The starting design is a 71-residue minibinder with three strands and a helix, set against a DUF6705 family protein from Edaphocola. The target sequence may be just one domain of that protein.

Target: MNIKNIIKTIFIAVVANNIPMSLNAQLPKAGTYVQQSDLHKLEGTWQATRGNETLTIKLKLQSRKQFGKIYTDAIIGWHDFQINGVSVSSTFGDLNNDGKANMALVSFYPIDINSGSIMALSDPNRKLGNGKAEIKLLSNNTLSFKIKSGQNEQIRVVVEGKTTPEPTEESKVIKSGDWILHKIS

Starting design: MKIEIEILIKEPSKKGKKIKVNVILNVDKDTGDSSLEVTPKSEDPDDIDEVEATAKEAEDLAFLIFFLRFN

In silico complex, binder last:
């Protein structure tokens, strides 16, 4: 039984008994490398044009990145969204700075890139994710990228006892919608 | 570092009930020790699948915040 199934079993039992309680889910042991062997297939530049809108994303593999004493593979990314050939939202000015990527796909559980995975998006002016996308590799050169906004969510984040400002507006420059992107490099 | 995330979801198709999930991710950058606590709250057992999905989203967001902001 994998860790994901153990956590799910405990979670269901807690909710079914209508008892508020804390669950101590365990991260992988210190020194563990969570290898995600298929993530390299997502690397590249992916683009689609839909009417007067063009979405381009650049995805980059990060191998064996450190998270505490745990190492994992991840995808980071940047976007460029154009209307009538003019960028209205872009992080491509930061392509040389991995710390300024505004998209990521990371998990300590196996990622299935062929059955849909969740990618967090962030507003270029904020470093917290305020959107998500379902990503699915359809072929070597075709990527399903379904952008979803958290319209019915309120998210409160506290770091070291300090509340970060909650985003007050949905970004309109990266609209919710479904894209079929094609690899261009 | 200690990251606490609370996600409250309004259920537009249900009787105004809310799903609340609190996630505490603690990572000690000096020792590398880490822990994750997930506290789901719902009074309606019919919400189990949505509560589980919300808890997973909150957990993923905590990992993402740490990965992007503090890596």

Every structure and binding outcome described here comes from computation, and none has been measured.

The binder's first strand pairs with target residues N152 to E160 through backbone hydrogen bonds. Its third strand does the same on another side, with binder L36 and V38 bonded to target A25 and L23. The helix runs across the target's surface, from K8 and F11 at one end to F67, A74 and I76 at the other. Each variant is made from the incumbent, the best design so far, and is compared with it.

V51I, in the helix, leaves predicted binding about the same. Valine and isoleucine both rest against target F11, so the extra carbon finds no new partner. Elsewhere, binder V38 loses its backbone bond to target L23, and binder E52 its salt bridge to target K8, at no evident net cost. The starting design remains the incumbent.

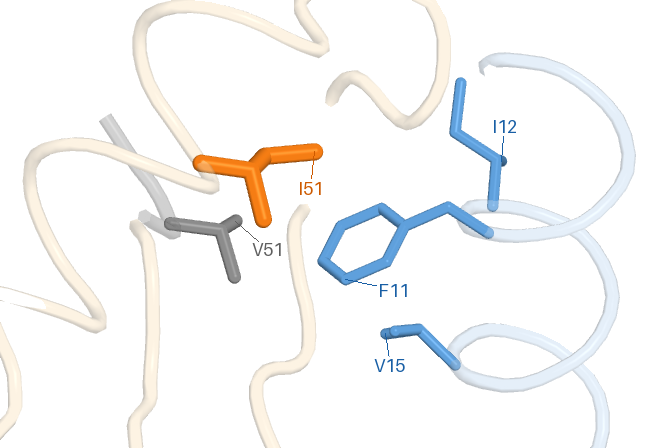
Binder edit V51I near target F11, I12 and V15, with the old side chain in gray, the new one in orange and target residues in blue. Only one of the repeated predictions is pictured each time, with dashes for its possible hydrogen bonds; only those that persist from model to model count as bonds in the text.

E43L with F66L makes a poorer predicted binder. Loop residue E43 only grazes target N18 in the incumbent, while F66, in the helix, lies against target F67. The model cannot place the variant with confidence, so its contacts are unknown. Losing a contact between two aromatic rings is a plausible cost, but the loop edit could also be responsible. Neither is kept.

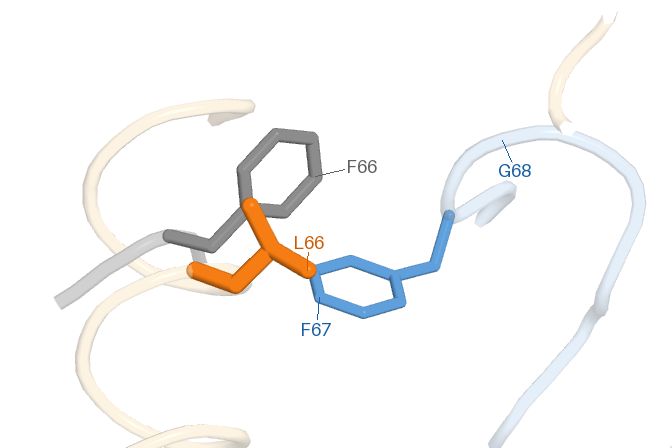
Binder edit F66L beside target F67 and G68.

With G32D, predicted binding is weaker. The glycine, in the third strand, makes only faint contact with target K69. An aspartate might be expected to pair with that lysine, yet the variant has no reliable placement on the target. The contacts do not explain the result, and the glycine stays.

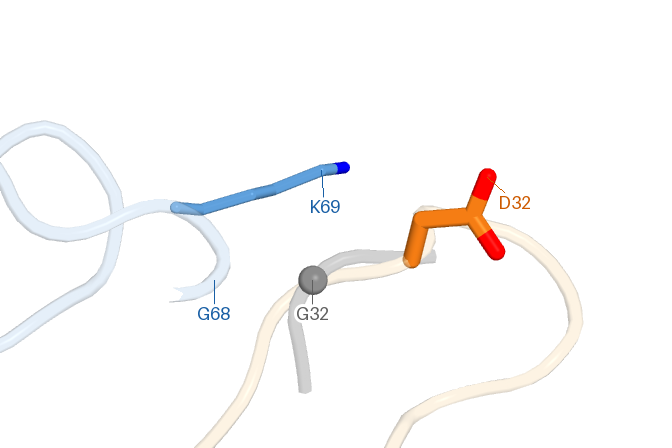
Binder edit G32D near target G68 and K69, with the variant laid onto the earlier design's pose.

E6D gives a better predicted binder. In the first strand, E6 is hydrogen-bonded to target R156 through the backbone. The aspartate preserves that bond, and its side chain also settles against the arginine and forms a salt bridge. The gain probably comes from this added charge pairing across the two strands. The variant becomes the incumbent.

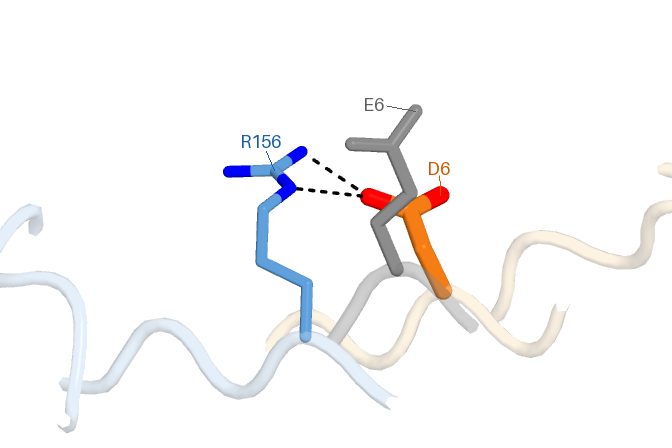
Binder edit E6D next to target R156.

A55V together with F67Y is far less likely to bind, by the model. Both positions are in the helix: A55 meets target F11, and binder F67 sits among target F67, A74, I76, A104 and V106. No dependable pose emerges for the variant. Each edit enlarges a side chain already in contact, and valine also suits a helix less well than alanine, so either could be at fault. Both are dropped.

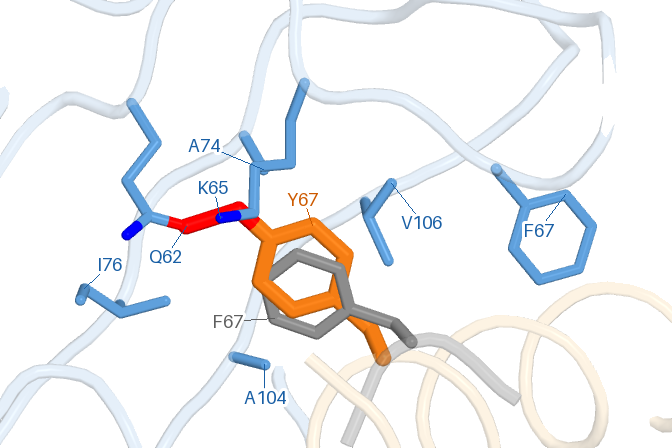
Binder edit F67Y among target Q62, K65, F67, A74, I76, A104 and V106.

M1H and V51F weaken predicted binding greatly. M1, at the binder's N-terminus, touches target E160, and V51 touches target F11. The variant's position on the target is too uncertain to read contacts from. Since isoleucine is tolerated at 51, a phenyl ring may simply exceed the room available, though the histidine cannot be ruled out. The incumbent is unchanged.

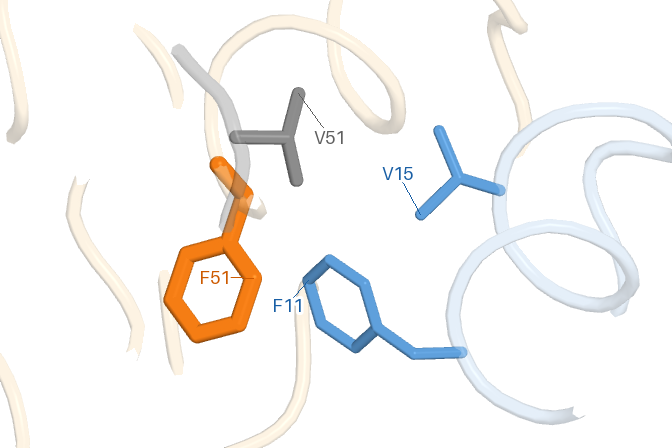
Binder edit V51F near target F11 and V15, with the variant laid onto the earlier design's pose.

L64A strengthens predicted binding. The helix leucine contacts target A104, V106 and A120, and the alanine still reaches A104 and V106. Its neighbours gain: binder L61 now meets target A120, and binder L68 meets target A101 and N102. A likely reading is that the smaller side chain lets the helix seat more closely on the target's strands. That appears to outweigh the loss of a hydrogen bond from binder E11 to target N152 and of a contact between binder R69 and target V159. A64 is carried forward alongside D6.

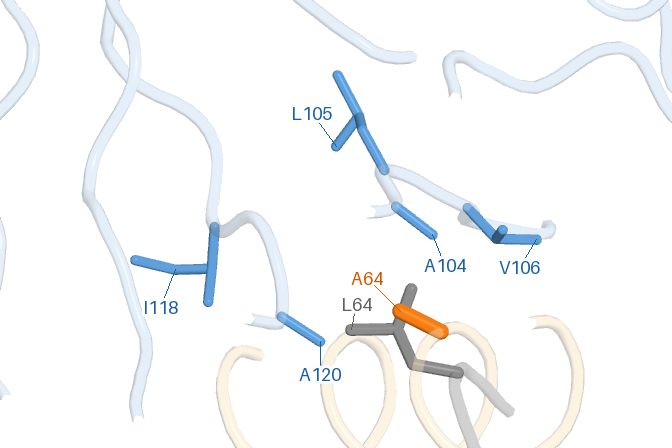
Binder edit L64A facing target A104, V106, I118 and A120.

The variant with G32Q and K41H, both in the third strand, is more likely to bind, by the model. In the incumbent, G32 has a backbone hydrogen bond to target K69. The glutamine trades it for close contact with target G68 and K69. K41 has no consistent partner, and the histidine just brushes target N18. Glutamine's longer, neutral side chain may fit this loop in a way that aspartate's does not, but the credit cannot be divided between the edits. Both join the incumbent.

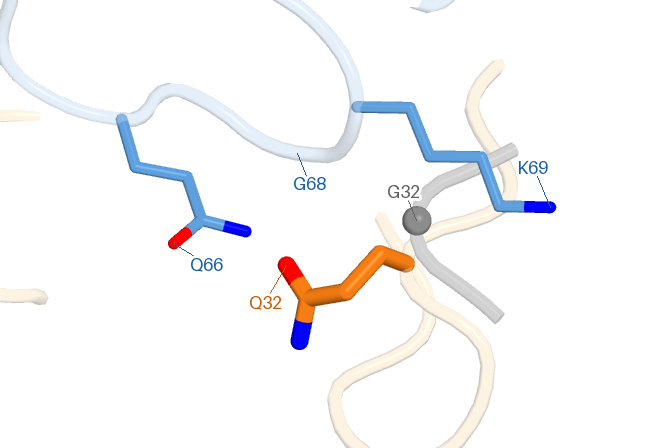
Binder edit G32Q beside target Q66, G68 and K69.

E59L with F66L, both in the helix, yields a much poorer predicted binder. L59 still lies against target Y109 but cannot make the glutamate's hydrogen bond to it. L66 hardly reaches target F67, which the phenylalanine contacts well. Binder F67 picks up that ring, but binder L25 loses it, Q32 leaves target G68, and the salt bridge from binder D33 to target K69 disappears. A lost polar anchor and a loosened hold on the loop could both contribute. The edits are discarded.

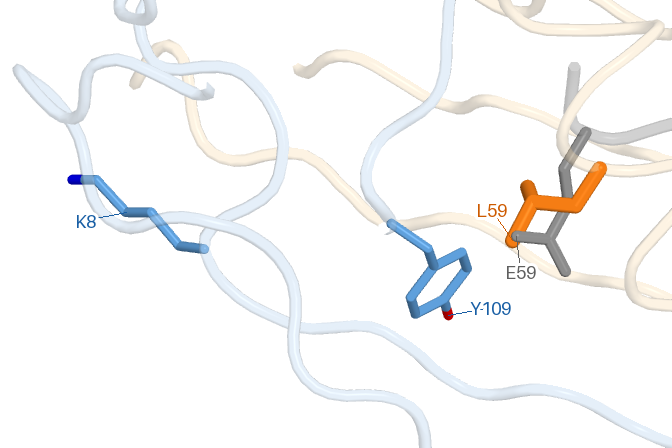
Binder edit E59L near target K8 and Y109.

E37K makes no real difference to predicted binding. This third-strand glutamate only skims target S22, L23 and N24, and the lysine skims S22 and L23. The side chain seems too lightly engaged for a charge reversal to matter. Contacts appear elsewhere, including a salt bridge from binder E4 to target R156, without improving the outcome. E37 is retained.

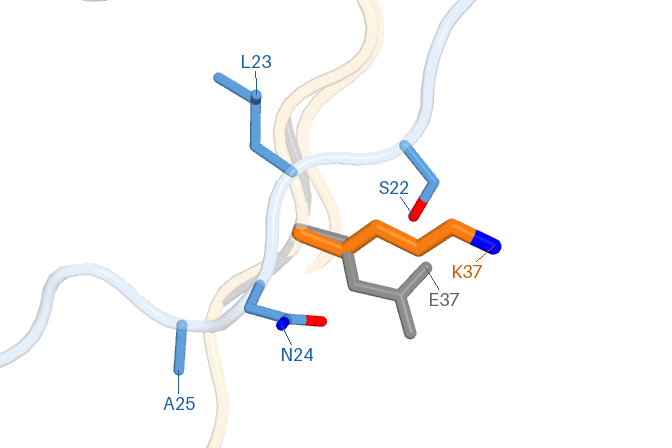
Binder edit E37K alongside target S22, L23, N24 and A25.

After V27N, predicted binding is far weaker. The valine, in the second strand, has only marginal contact with target F67 and G68. The asparagine has no stable contact, and the binder adopts a different pose. So small a direct contribution hardly explains the loss. Valine favors strand structure much more than asparagine does, so it may be supporting the binder's own shape. The incumbent stands.

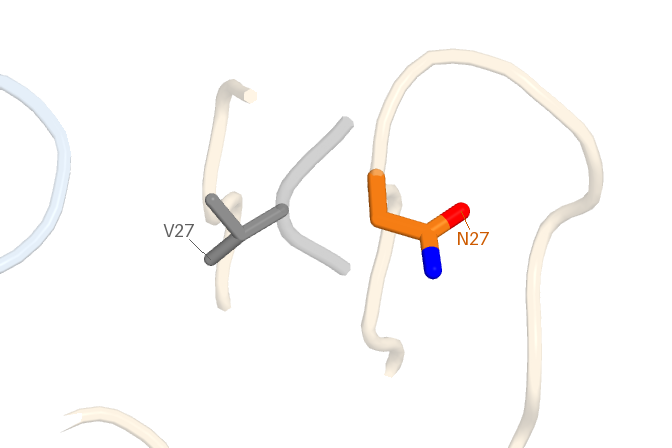
Binder edit V27N, with the old binder laid onto the new pose and no target residue close enough to be drawn.

E57L is a poorer predicted binder. In the helix, E57 contacts target I118 and K132, forms a salt bridge with K132, and lies near the like charge of target E153. Leucine keeps only the I118 contact. Relief from E153 apparently does not make up for losing the lysine, and the glutamate stays.

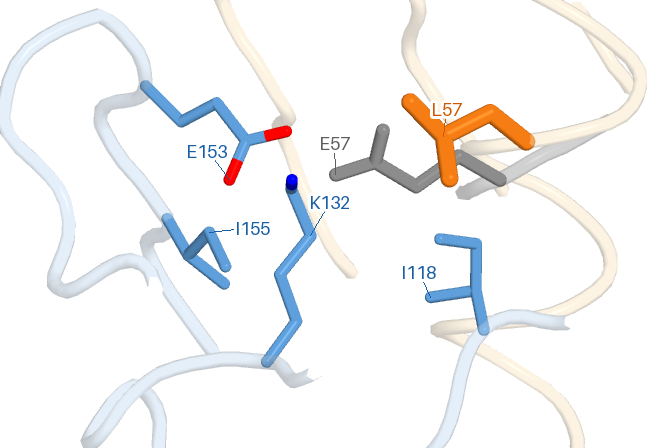
Binder edit E57L among target I118, K132, E153 and I155.

V27A and K56A together leave the design much less likely to bind, by the model. A27 lacks even the valine's light touch on target F67 and G68, and A56, in the helix, no longer reaches target Y109. Binder Q32 also loses target G68 and K69, and binder L8 loses target Q154, while T39 gains a hydrogen bond to target S22. The result fits a supporting role for V27, although the lysine's lost contact may matter too. Neither alanine is adopted.

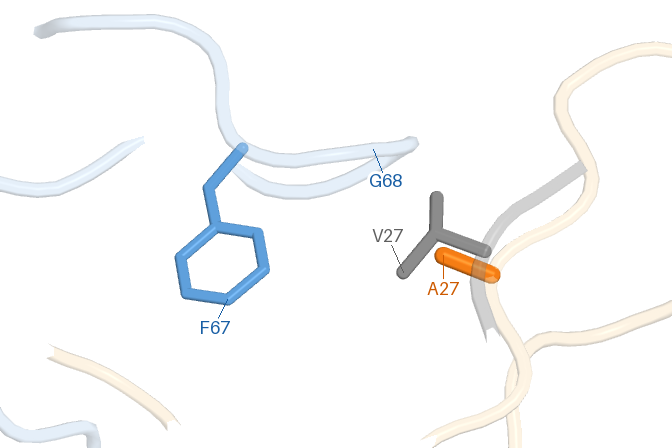
Binder edit V27A near target F67 and G68.

For E57D with A64L, predicted binding is much weaker. D57 retains the salt bridge to target K132 and the contact with I118, though it no longer lies closely against the lysine. The restored L64 meets target V106 and A120 instead of A104. Along the helix, K56 loses target Y109, F63 loses target V106 and L68 loses target N102. This agrees with the idea that leucine at 64 props the helix away from the target, but the shorter acid may add to the damage. The incumbent keeps E57 and A64.

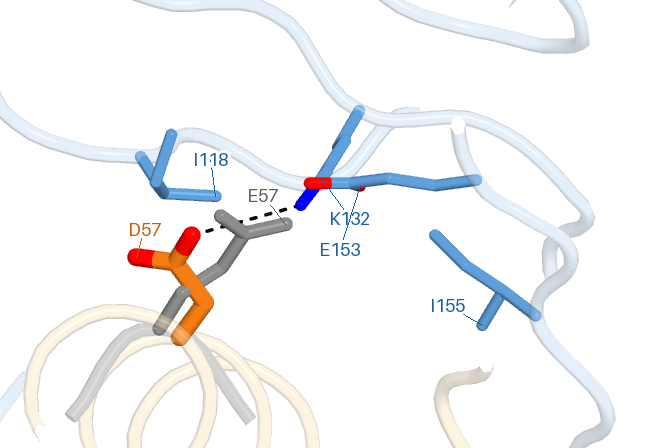
Binder edit E57D among target I118, K132, E153 and I155.

E52Q with F66L produces a poorer predicted binder. Helix residue E52 is only loosely in touch with target K8 and T9, and the glutamine has no lasting contact. L66 again falls almost out of reach of target F67. As in the E59L and F66L variant, binder L25, Q32 and D33 lose their holds on target F67, G68 and K69, respectively. The recurrence points toward F66L, although that edit is not tested alone. The pair is set aside.

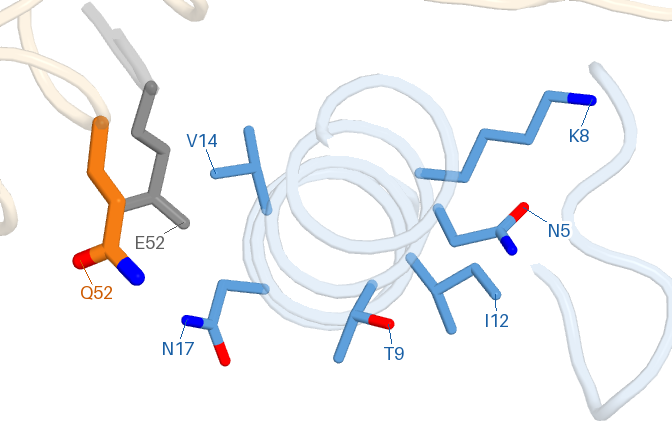
Binder edit E52Q near target K8, T9 and I12.

D6Q plus F63E is far less likely to bind, by the model. Q6 keeps the backbone bond to target R156, the only steady contact D6 makes in the current incumbent. In the helix, F63 nestles among target L27, F67, V106 and F108, whereas the glutamate touches F108 alone. Putting a charge into this nonpolar patch is the likelier cause, though removing the acid beside R156 may also cost something. Both edits are rejected.

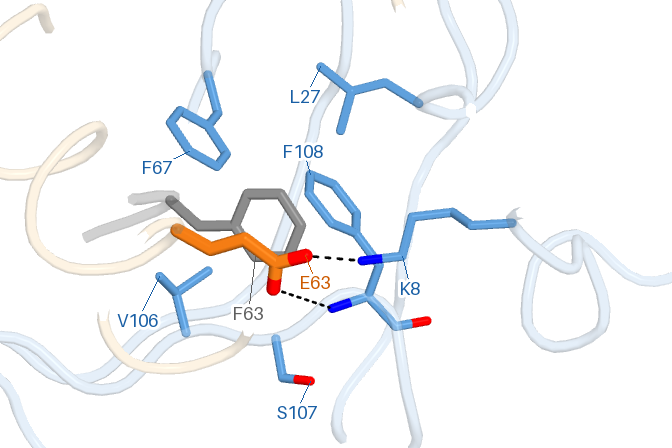
Binder edit F63E among target L27, F67, V106 and F108.

D6E with F67D is a better predicted binder. The restored E6 keeps the backbone bond to target R156 and adds a salt bridge, so either acid can evidently pair with the arginine, depending on the rest of the design. Binder F67 contacts target Q62, K65, A74, I76 and V106. The aspartate gives up Q62, A74 and I76, touches target F67, and forms a salt bridge with K65. Binder H41, A64 and F70 gain contacts with target P20, V106 and V159, respectively, while a few others fade, including binder I5 with target V157. The new charge pairs plausibly drive the improvement, but their shares are unknown. This variant becomes the incumbent.

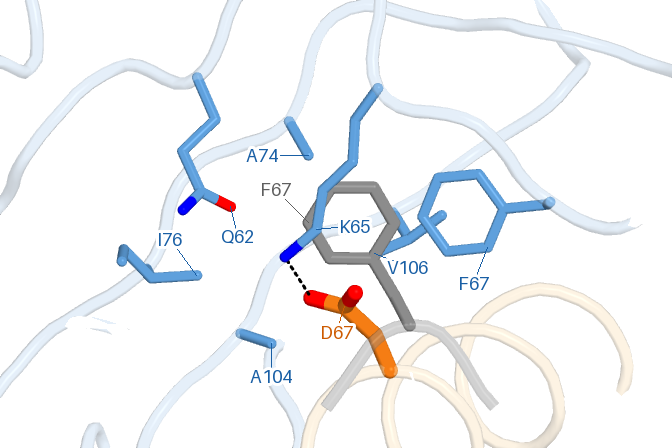
Binder edit F67D among target K65, F67, A74, I76 and V106.

That design is the best overall, a far better predicted binder than the start, with a confidently modelled interface. It carries G32Q, K41H, L64A and F67D, and position 6 is back at glutamate.

Final design: MKIEIEILIKEPSKKGKKIKVNVILNVDKDTQDSSLEVTPHSEDPDDIDEVEATAKEAEDLAFAIFDLRFN

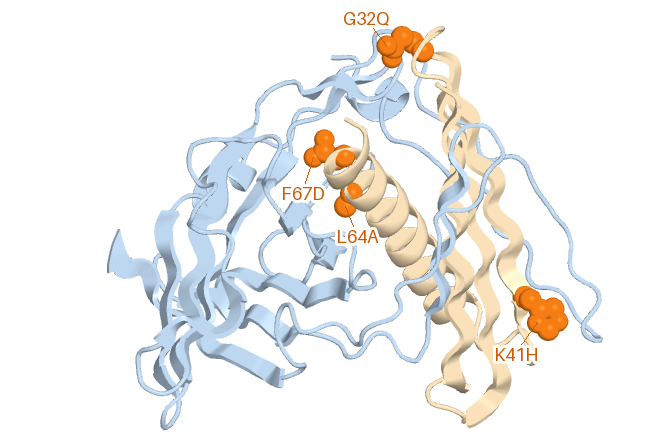
The final complex, with the target in pale blue, the binder in pale orange and the side chains that differ from the start as orange spheres.

For this target, the predictions favor backbone pairing along both target N152 to E160 and L23 to A25, with an acid at binder position 6 opposite target R156. On the helix they favor a small residue at 64, over target A104 and V106, flanked by leucines at 61 and 68. Phenylalanine suits 63, in the nonpolar patch of target L27, V106 and F108, and 66, against target F67. Around this center, the favored side chains are acidic: binder E57 for target K132, E59 for target K8 and Y109, and D67 for target K65. Binder Q32 and D33 hold the target's G68 and K69 loop, and V27 is worth keeping despite its slight contact. Lysine at 37 and isoleucine at 51 are tolerated.

Single edits argue against asparagine at 27, aspartate at 32, and leucine at 57 or 64. With less certainty, because the evidence comes from paired edits, the predictions also disfavor a charge at 63, leucine at 59 or 66, tyrosine at 67, and phenylalanine at 51 or valine at 55 facing target F11.